# Substitutions in a minibinder against a flagellin domain protein

A phenylalanine on one of the target's helices stands out at this site, its ring surrounded by mostly hydrophobic binder side chains. The target is a flagellin C-terminal domain-containing protein from a Poribacteria bacterium, and the binder is a 94-residue helical minibinder.

Target sequence: MISNANWRILEKTNRMLALNWEALKRARATEDKHTIKMAEMNYFQALQSVIVSTQNAVAQQTISTLSK

Starting binder: SEREVKLIKEQLEAAGVPEEVIENLGENLEKIARIAVNAIFQAFEAFGPDEFEEDLEEYEEEAGLDEDDSARVFTKRMLEDLKDPYEELWEELN

In silico complex, binder last:
Amino acid sequence: MISNANWRILEKTNRMLALNWEALKRARATEDKHTIKMAEMNYFQALQSVIVSTQNAVAQQTISTLSK
Amino acid sequence: SEREVKLIKEQLEAAGVPEEVIENLGENLEKIARIAVNAIFQAFEAFGPDEFEEDLEEYEEEAGLDEDDSARVFTKRMLEDLKDPYEELWEELN
């Protein structure tokens, strides 16, 4: 069973990824390379957060299963 | 979908997650799989499946992640496994 805290983090990071995708699309419309690079870095940070949150949720389940 | 669950299950096994833990995820496995797969498919849409690795490496260097970082390894494996399914699914949906 995945903890409520890990579920909340996972949902938040997923929502932030969606927001950063929208921001990236807007940045690309500006055609300014610096603005685009900054938005891409923010998107990758959000993507990394989703992946880390996924791993943490699974790791918490592993600890709970073994500790029982 | 079942395809998403199967792919995520394989990635968790490859990452060393015990099969008992994967089975105990139950309904949560479907949710986790959907979130992770959708995140990777969105990244493929945003950057292109062929070009994405270069852009990801640039970010990972700025973030200071080691090549052995577990999230970095997991992401790379998912990208390698999801590229062909993404292209098939994209043709069906769009």

All structures here, and all gains or losses in binding, are computed rather than measured. Each trial makes substitutions in the parent, the best binder so far.

Trial 1. With I32L, interaction with the target is predicted to be disfavoured. The binder's Ile32, on helix 3, rests against target Ile2. Leucine is equally large but branches differently, which may spoil the fit, though the variant has no reliable pose to confirm this.

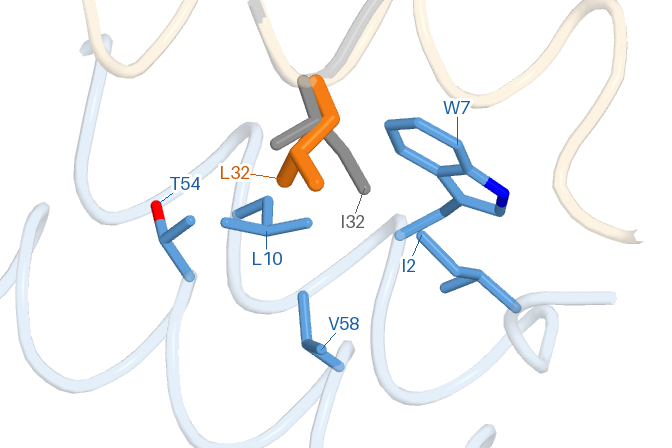
I32L, with the old side chain gray, the new one orange, and target residues including Ile2, Trp7 and Leu10 blue. Only one of the repeated predictions is pictured each time, with dashes for its possible hydrogen bonds; only those that persist from model to model count as bonds in the text.

Trial 2. In silico, the Q42Y/F47L/Y59H variant's affinity falls far below the parent's. The replaced residues cover a broad target surface that includes Trp21, Tyr43 and Phe44. Smaller side chains at binder positions 47 and 59 may uncover Phe44, but the complex is uncertain and no single substitution can be blamed.

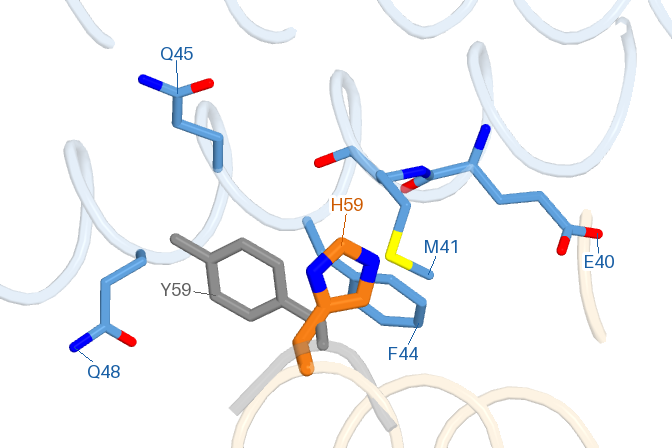
Y59H laid onto the parent's pose, beside target Met41, Phe44, Gln45 and Gln48.

Trial 3. With N28D, the binder is expected to hold the target more firmly. Its Asp28 keeps asparagine's contacts with target Ile2 and Trp7, adds Met1, and hydrogen-bonds to the Ile2 backbone. A carboxylate accepts such bonds well, which probably outweighs binder Ile35 losing target Leu10 and Asn14. This variant becomes the parent.

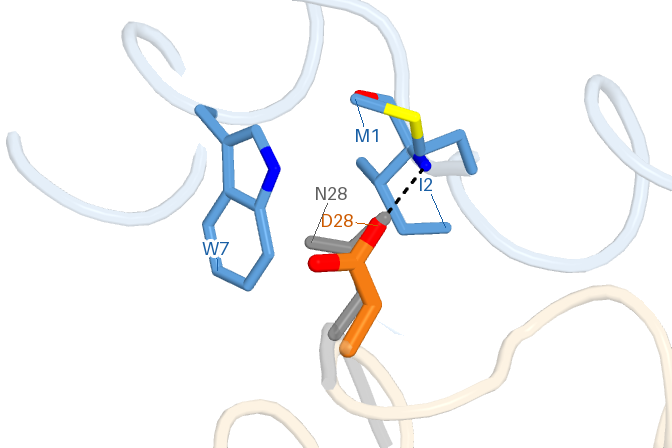
N28D beside target Met1, Ile2 and Trp7.

Trial 4. For A39L, the prediction is a large setback. The binder's Ala39, on helix 3, only grazes target Leu17, Tyr43, Leu47 and Val50. The variant cannot be placed reliably, suggesting that this space is too tight for leucine.

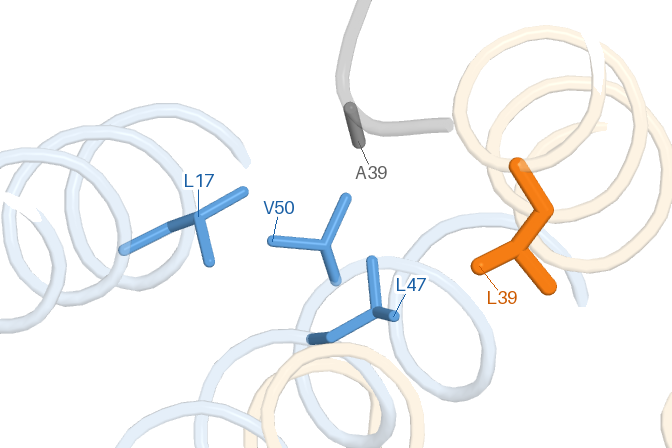
A39L laid onto the parent's pose, near target Leu17, Leu47 and Val50.

Trial 5. I32L/D55A/E60Y is predicted to make a better binder than the parent. On helix 4, Glu60 has no steady partner, whereas Tyr60 lies against target Gln48 and hydrogen-bonds to it. Gln48 also gains a bond to the backbone of binder Ala71 and loses one to binder Tyr59. The binder's Ala55 still touches target Phe44, without aspartate's charge, and its Leu32 keeps target Ile2 while trading Trp7 for Leu10. Since I32L alone fares worse in an earlier parent, the helix 4 changes may supply the gain, but neither is isolated. All three are carried forward.

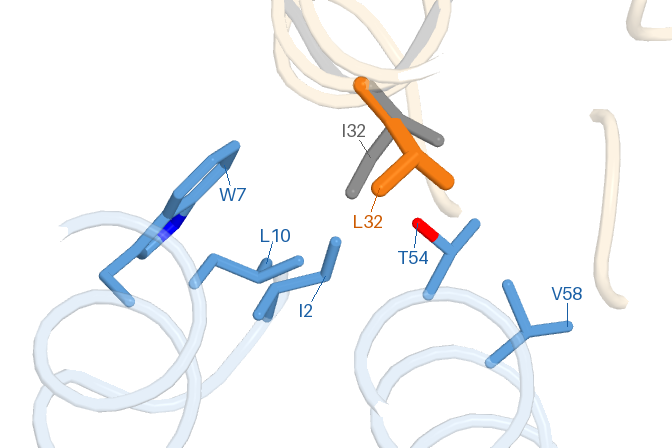
I32L among target Ile2, Trp7, Leu10 and Thr54.

Trial 6. The modelled interface of T75Y is far worse than the parent's. The binder's Thr75, on helix 5, hydrogen-bonds to target Gln48. Tyrosine instead leans on target Leu47 and Ile51, and binder Ala71 also loses its bond to Gln48. The added packing apparently cannot replace these polar links.

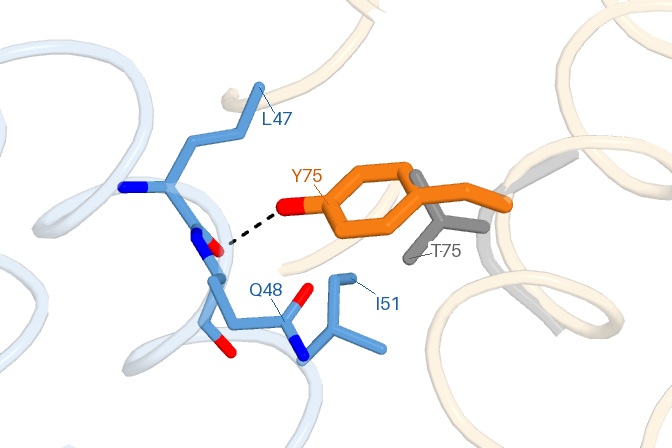
T75Y beside target Leu47, Gln48 and Ile51.

Trial 7. With L79M, interaction with the target is predicted to be favoured. Neither side chain at this helix 5 position touches the target steadily, so contacts do not explain the gain. The substitution joins the parent.

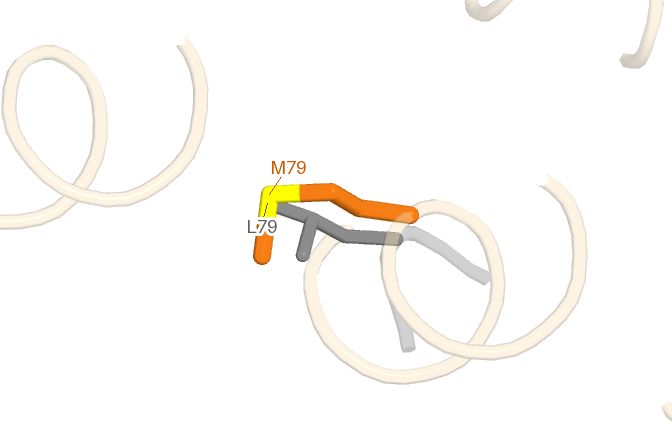
L79M, with no target residue close enough to draw.

Trial 8. In silico, the Q42S variant's affinity is on par with the parent's. Serine gives up glutamine's contact with target Trp21 but bonds to target Tyr43 through both side chain and backbone, while binder Ala39 meets target Val50. These effects may cancel, and the parent stays.

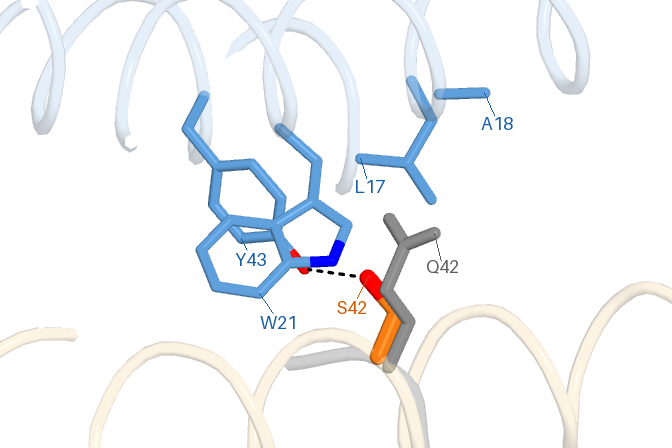
Q42S near target Leu17, Trp21 and Tyr43.

Trial 9. With L25K/F47Y/F52Q, the binder is expected to hold the target far less firmly. In the parent, Leu25 touches target Ile2 and Gln61, and both phenylalanines meet target Phe44. Each substitution adds polarity to a largely nonpolar contact, a plausible cost, although no dependable pose emerges.

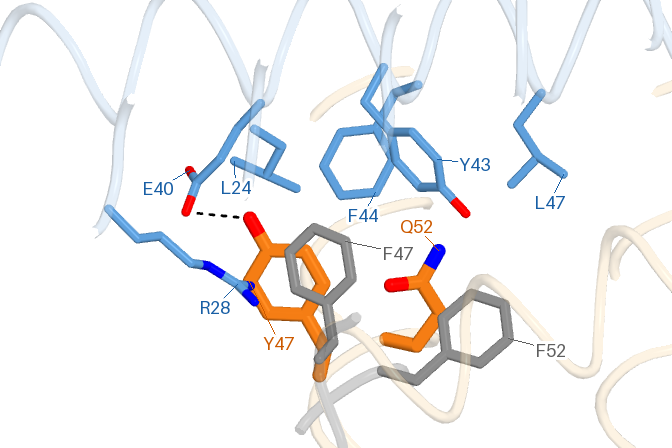
F47Y/F52Q with target Leu24, Tyr43, Phe44 and Leu47.

Trial 10. For V17A/L25H/S70L, the prediction is a setback. The binder's shortened loop residue, Ala17, scarcely reaches target Val58, its His25 loses target Ile2 and Gln61, and its Leu70 lacks serine's backbone bond to target Gln55. New contacts elsewhere, including binder Leu29 on Val58, seem not to compensate.

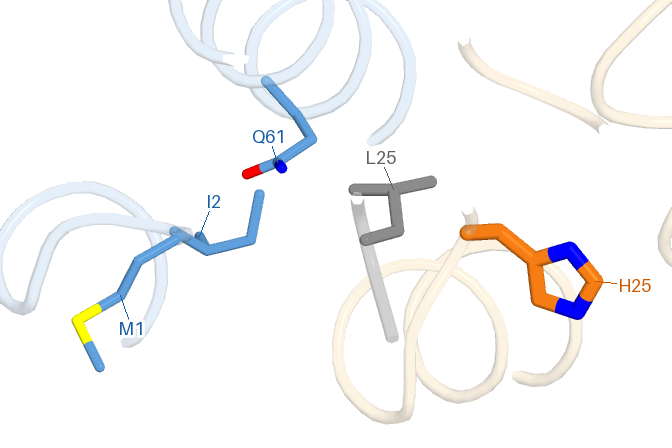
L25H near target Met1, Ile2 and Gln61.

Trial 11. K31H/Y59I/S70Q is predicted to make a much poorer binder than the parent. The binder's His31 retains target Trp7, but its Ile59 keeps only target Met41 and Phe44, losing Gln45, and its Gln70 forfeits the backbone bond to target Gln55. Either loss could contribute.

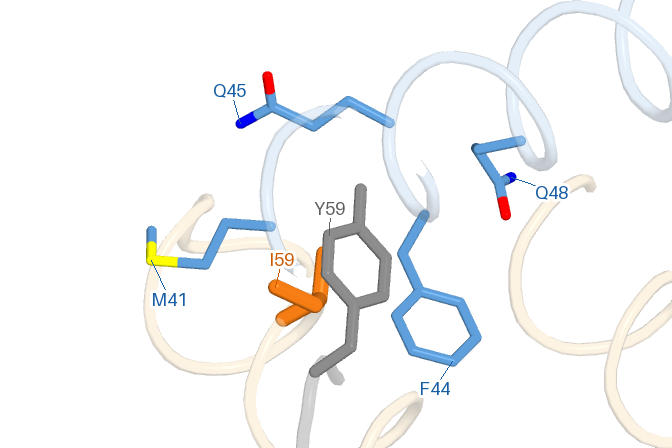
Y59I beside target Met41, Phe44, Gln45 and Gln48.

Trial 12. The modelled interface of P18H/L25I/F47M is worse than the parent's. The binder's His18 reaches target Leu66, and its Ile25 preserves leucine's partners. Its Met47 keeps target Tyr43 and Phe44 but misses Leu24 and Glu40, while binder Ala43 loses Tyr43. Methionine may cover this patch less well than a broad ring.

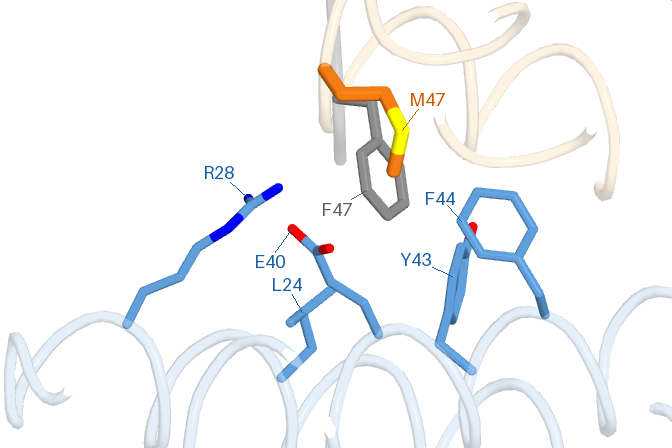
F47M among target Leu24, Glu40, Tyr43 and Phe44.

Trial 13. With A36V, interaction with the target is predicted to be essentially unaffected. Alanine on helix 3 only brushes target Thr54, whereas valine settles against it and target Ile51. Binder Leu32 meanwhile exchanges target Leu10 for Trp7. Extra contact need not bring a gain, and the parent stays.

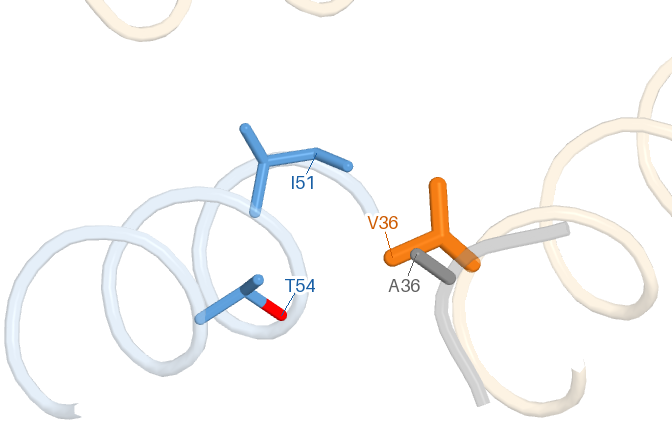
A36V beside target Ile51 and Thr54.

Trial 14. In silico, the A71Q variant's affinity roughly matches the parent's. Glutamine on helix 5 keeps the backbone bond to target Gln48 and reaches target Val52, but binder positions 70 and 71 lose their backbone bonds to target Gln55. The trade appears even, and alanine remains.

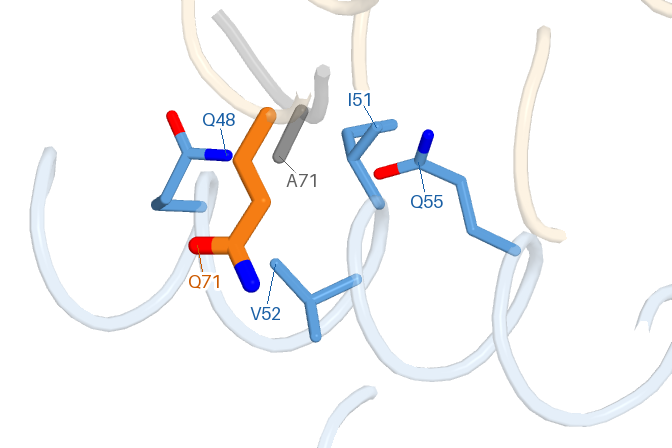
A71Q near target Gln48, Val52 and Gln55.

Trial 15. With I40M/Q42G/L56K, the binder is expected to hold the target far less firmly. Its position 40 remains marginal, but glycine loses the contact with target Trp21 and the bond to target Tyr43, while lysine brings charge beside target Phe44. Binder Thr75 also loses its bond to target Gln48, so several causes are plausible.

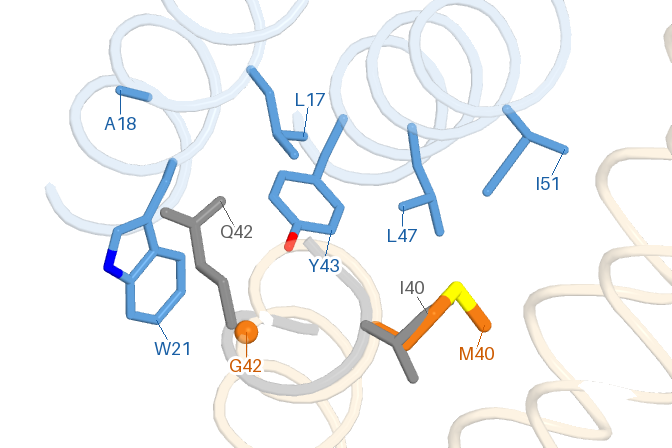
I40M/Q42G near target Trp21, Tyr43, Leu47 and Ile51.

Trial 16. For N24A, the prediction is an improvement. Asparagine on helix 2 only skims target Met1 and Thr65, whereas alanine's backbone hydrogen-bonds to that of Met1. Binder Val21 gains target Leu66, and binder Phe74 gains target Gln55. A small, helix-favouring residue may help this segment seat closely. This variant becomes the parent.

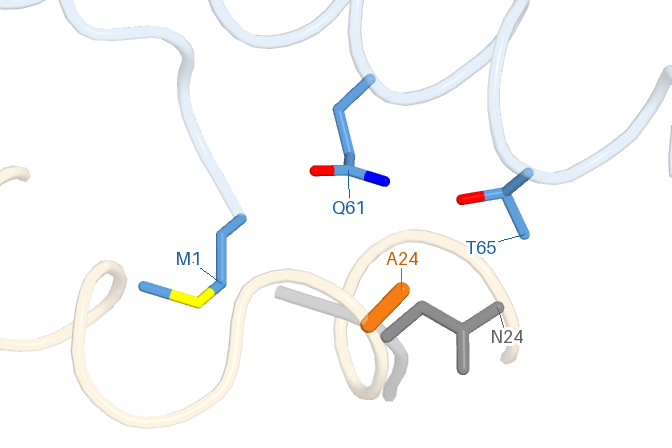
N24A near target Met1, Gln61 and Thr65.

Trial 17. A24M is predicted to make a poorer binder than the parent. Methionine reaches target Thr65 but loses the backbone bond to target Met1, and binder Val21 parts from target Leu66. This supports the idea that a small side chain suits the position.

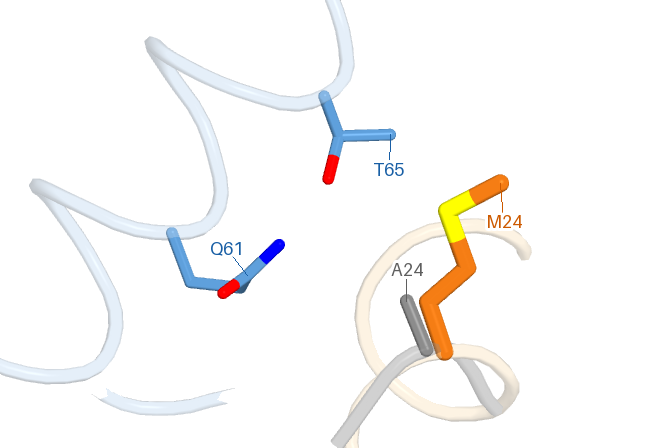
A24M beside target Gln61 and Thr65.

Trial 18. The modelled interface of A36V/Q42S/R72Y is worse than the parent's. The binder's Val36 meets target Thr54, its Ser42 again trades target Trp21 for a backbone bond to target Tyr43, and its Tyr72, like arginine, hardly reaches target Gln48. Contacts with target Asn14 and Leu66 are lost elsewhere. A36V and Q42S are each neutral in an earlier parent, so R72Y or the combination may be responsible.

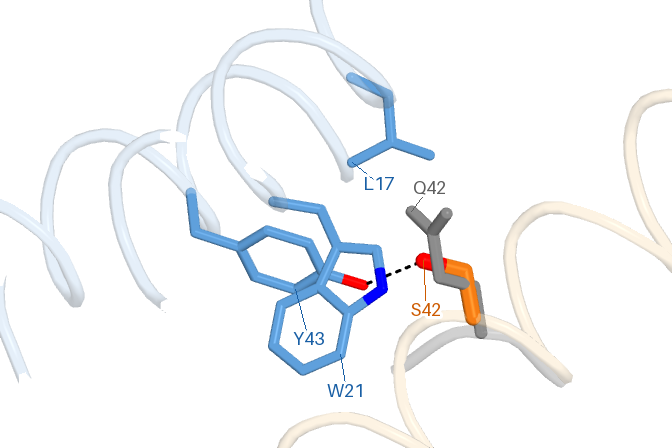
Q42S beside target Leu17, Trp21 and Tyr43.

The best design is that of trial 16, carrying N24A/N28D/I32L/D55A/E60Y/L79M. It is predicted to bind far better than the start, and its interface is modelled with confidence.

Final binder: SEREVKLIKEQLEAAGVPEEVIEALGEDLEKLARIAVNAIFQAFEAFGPDEFEEALEEYYEEAGLDEDDSARVFTKRMMEDLKDPYEELWEELN

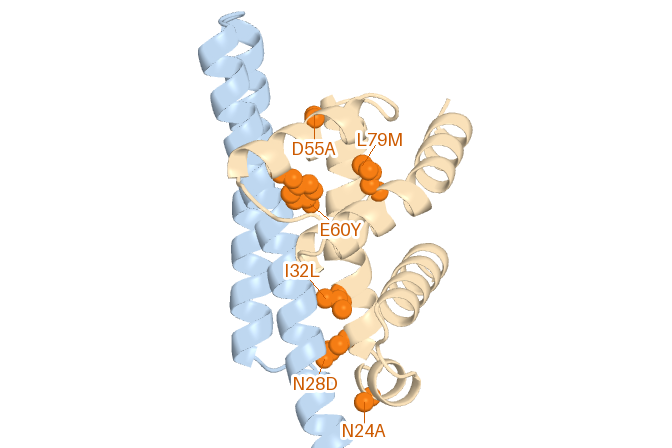
The final complex, with the target pale blue, the binder pale orange, and side chains that differ from the start as orange spheres.

For this target, the predictions favour hydrophobic cover around its Tyr43 and Phe44, supplied by binder Phe47, Phe52, Leu56 and Tyr59. Polar links flank that patch: binder Glu58 and Glu62 pair with target Lys37, while binder Tyr60, Thr75 and the Ala71 backbone bond to target Gln48. Binder position 42 accepts glutamine or serine, both able to bond to target Tyr43. Near the target's N-terminus, the preferred binder has alanine at 24, leucine at 25 and aspartate at 28. Methionine at 79 is also favoured, for reasons the contacts leave open.

The predictions argue against bulky replacements at binder positions 24, 39 and 75. Less certainly, because those substitutions come in groups, they also discourage giving up the rings of binder Phe47 and Tyr59, replacing binder Ser70, or bringing polar side chains against target Phe44.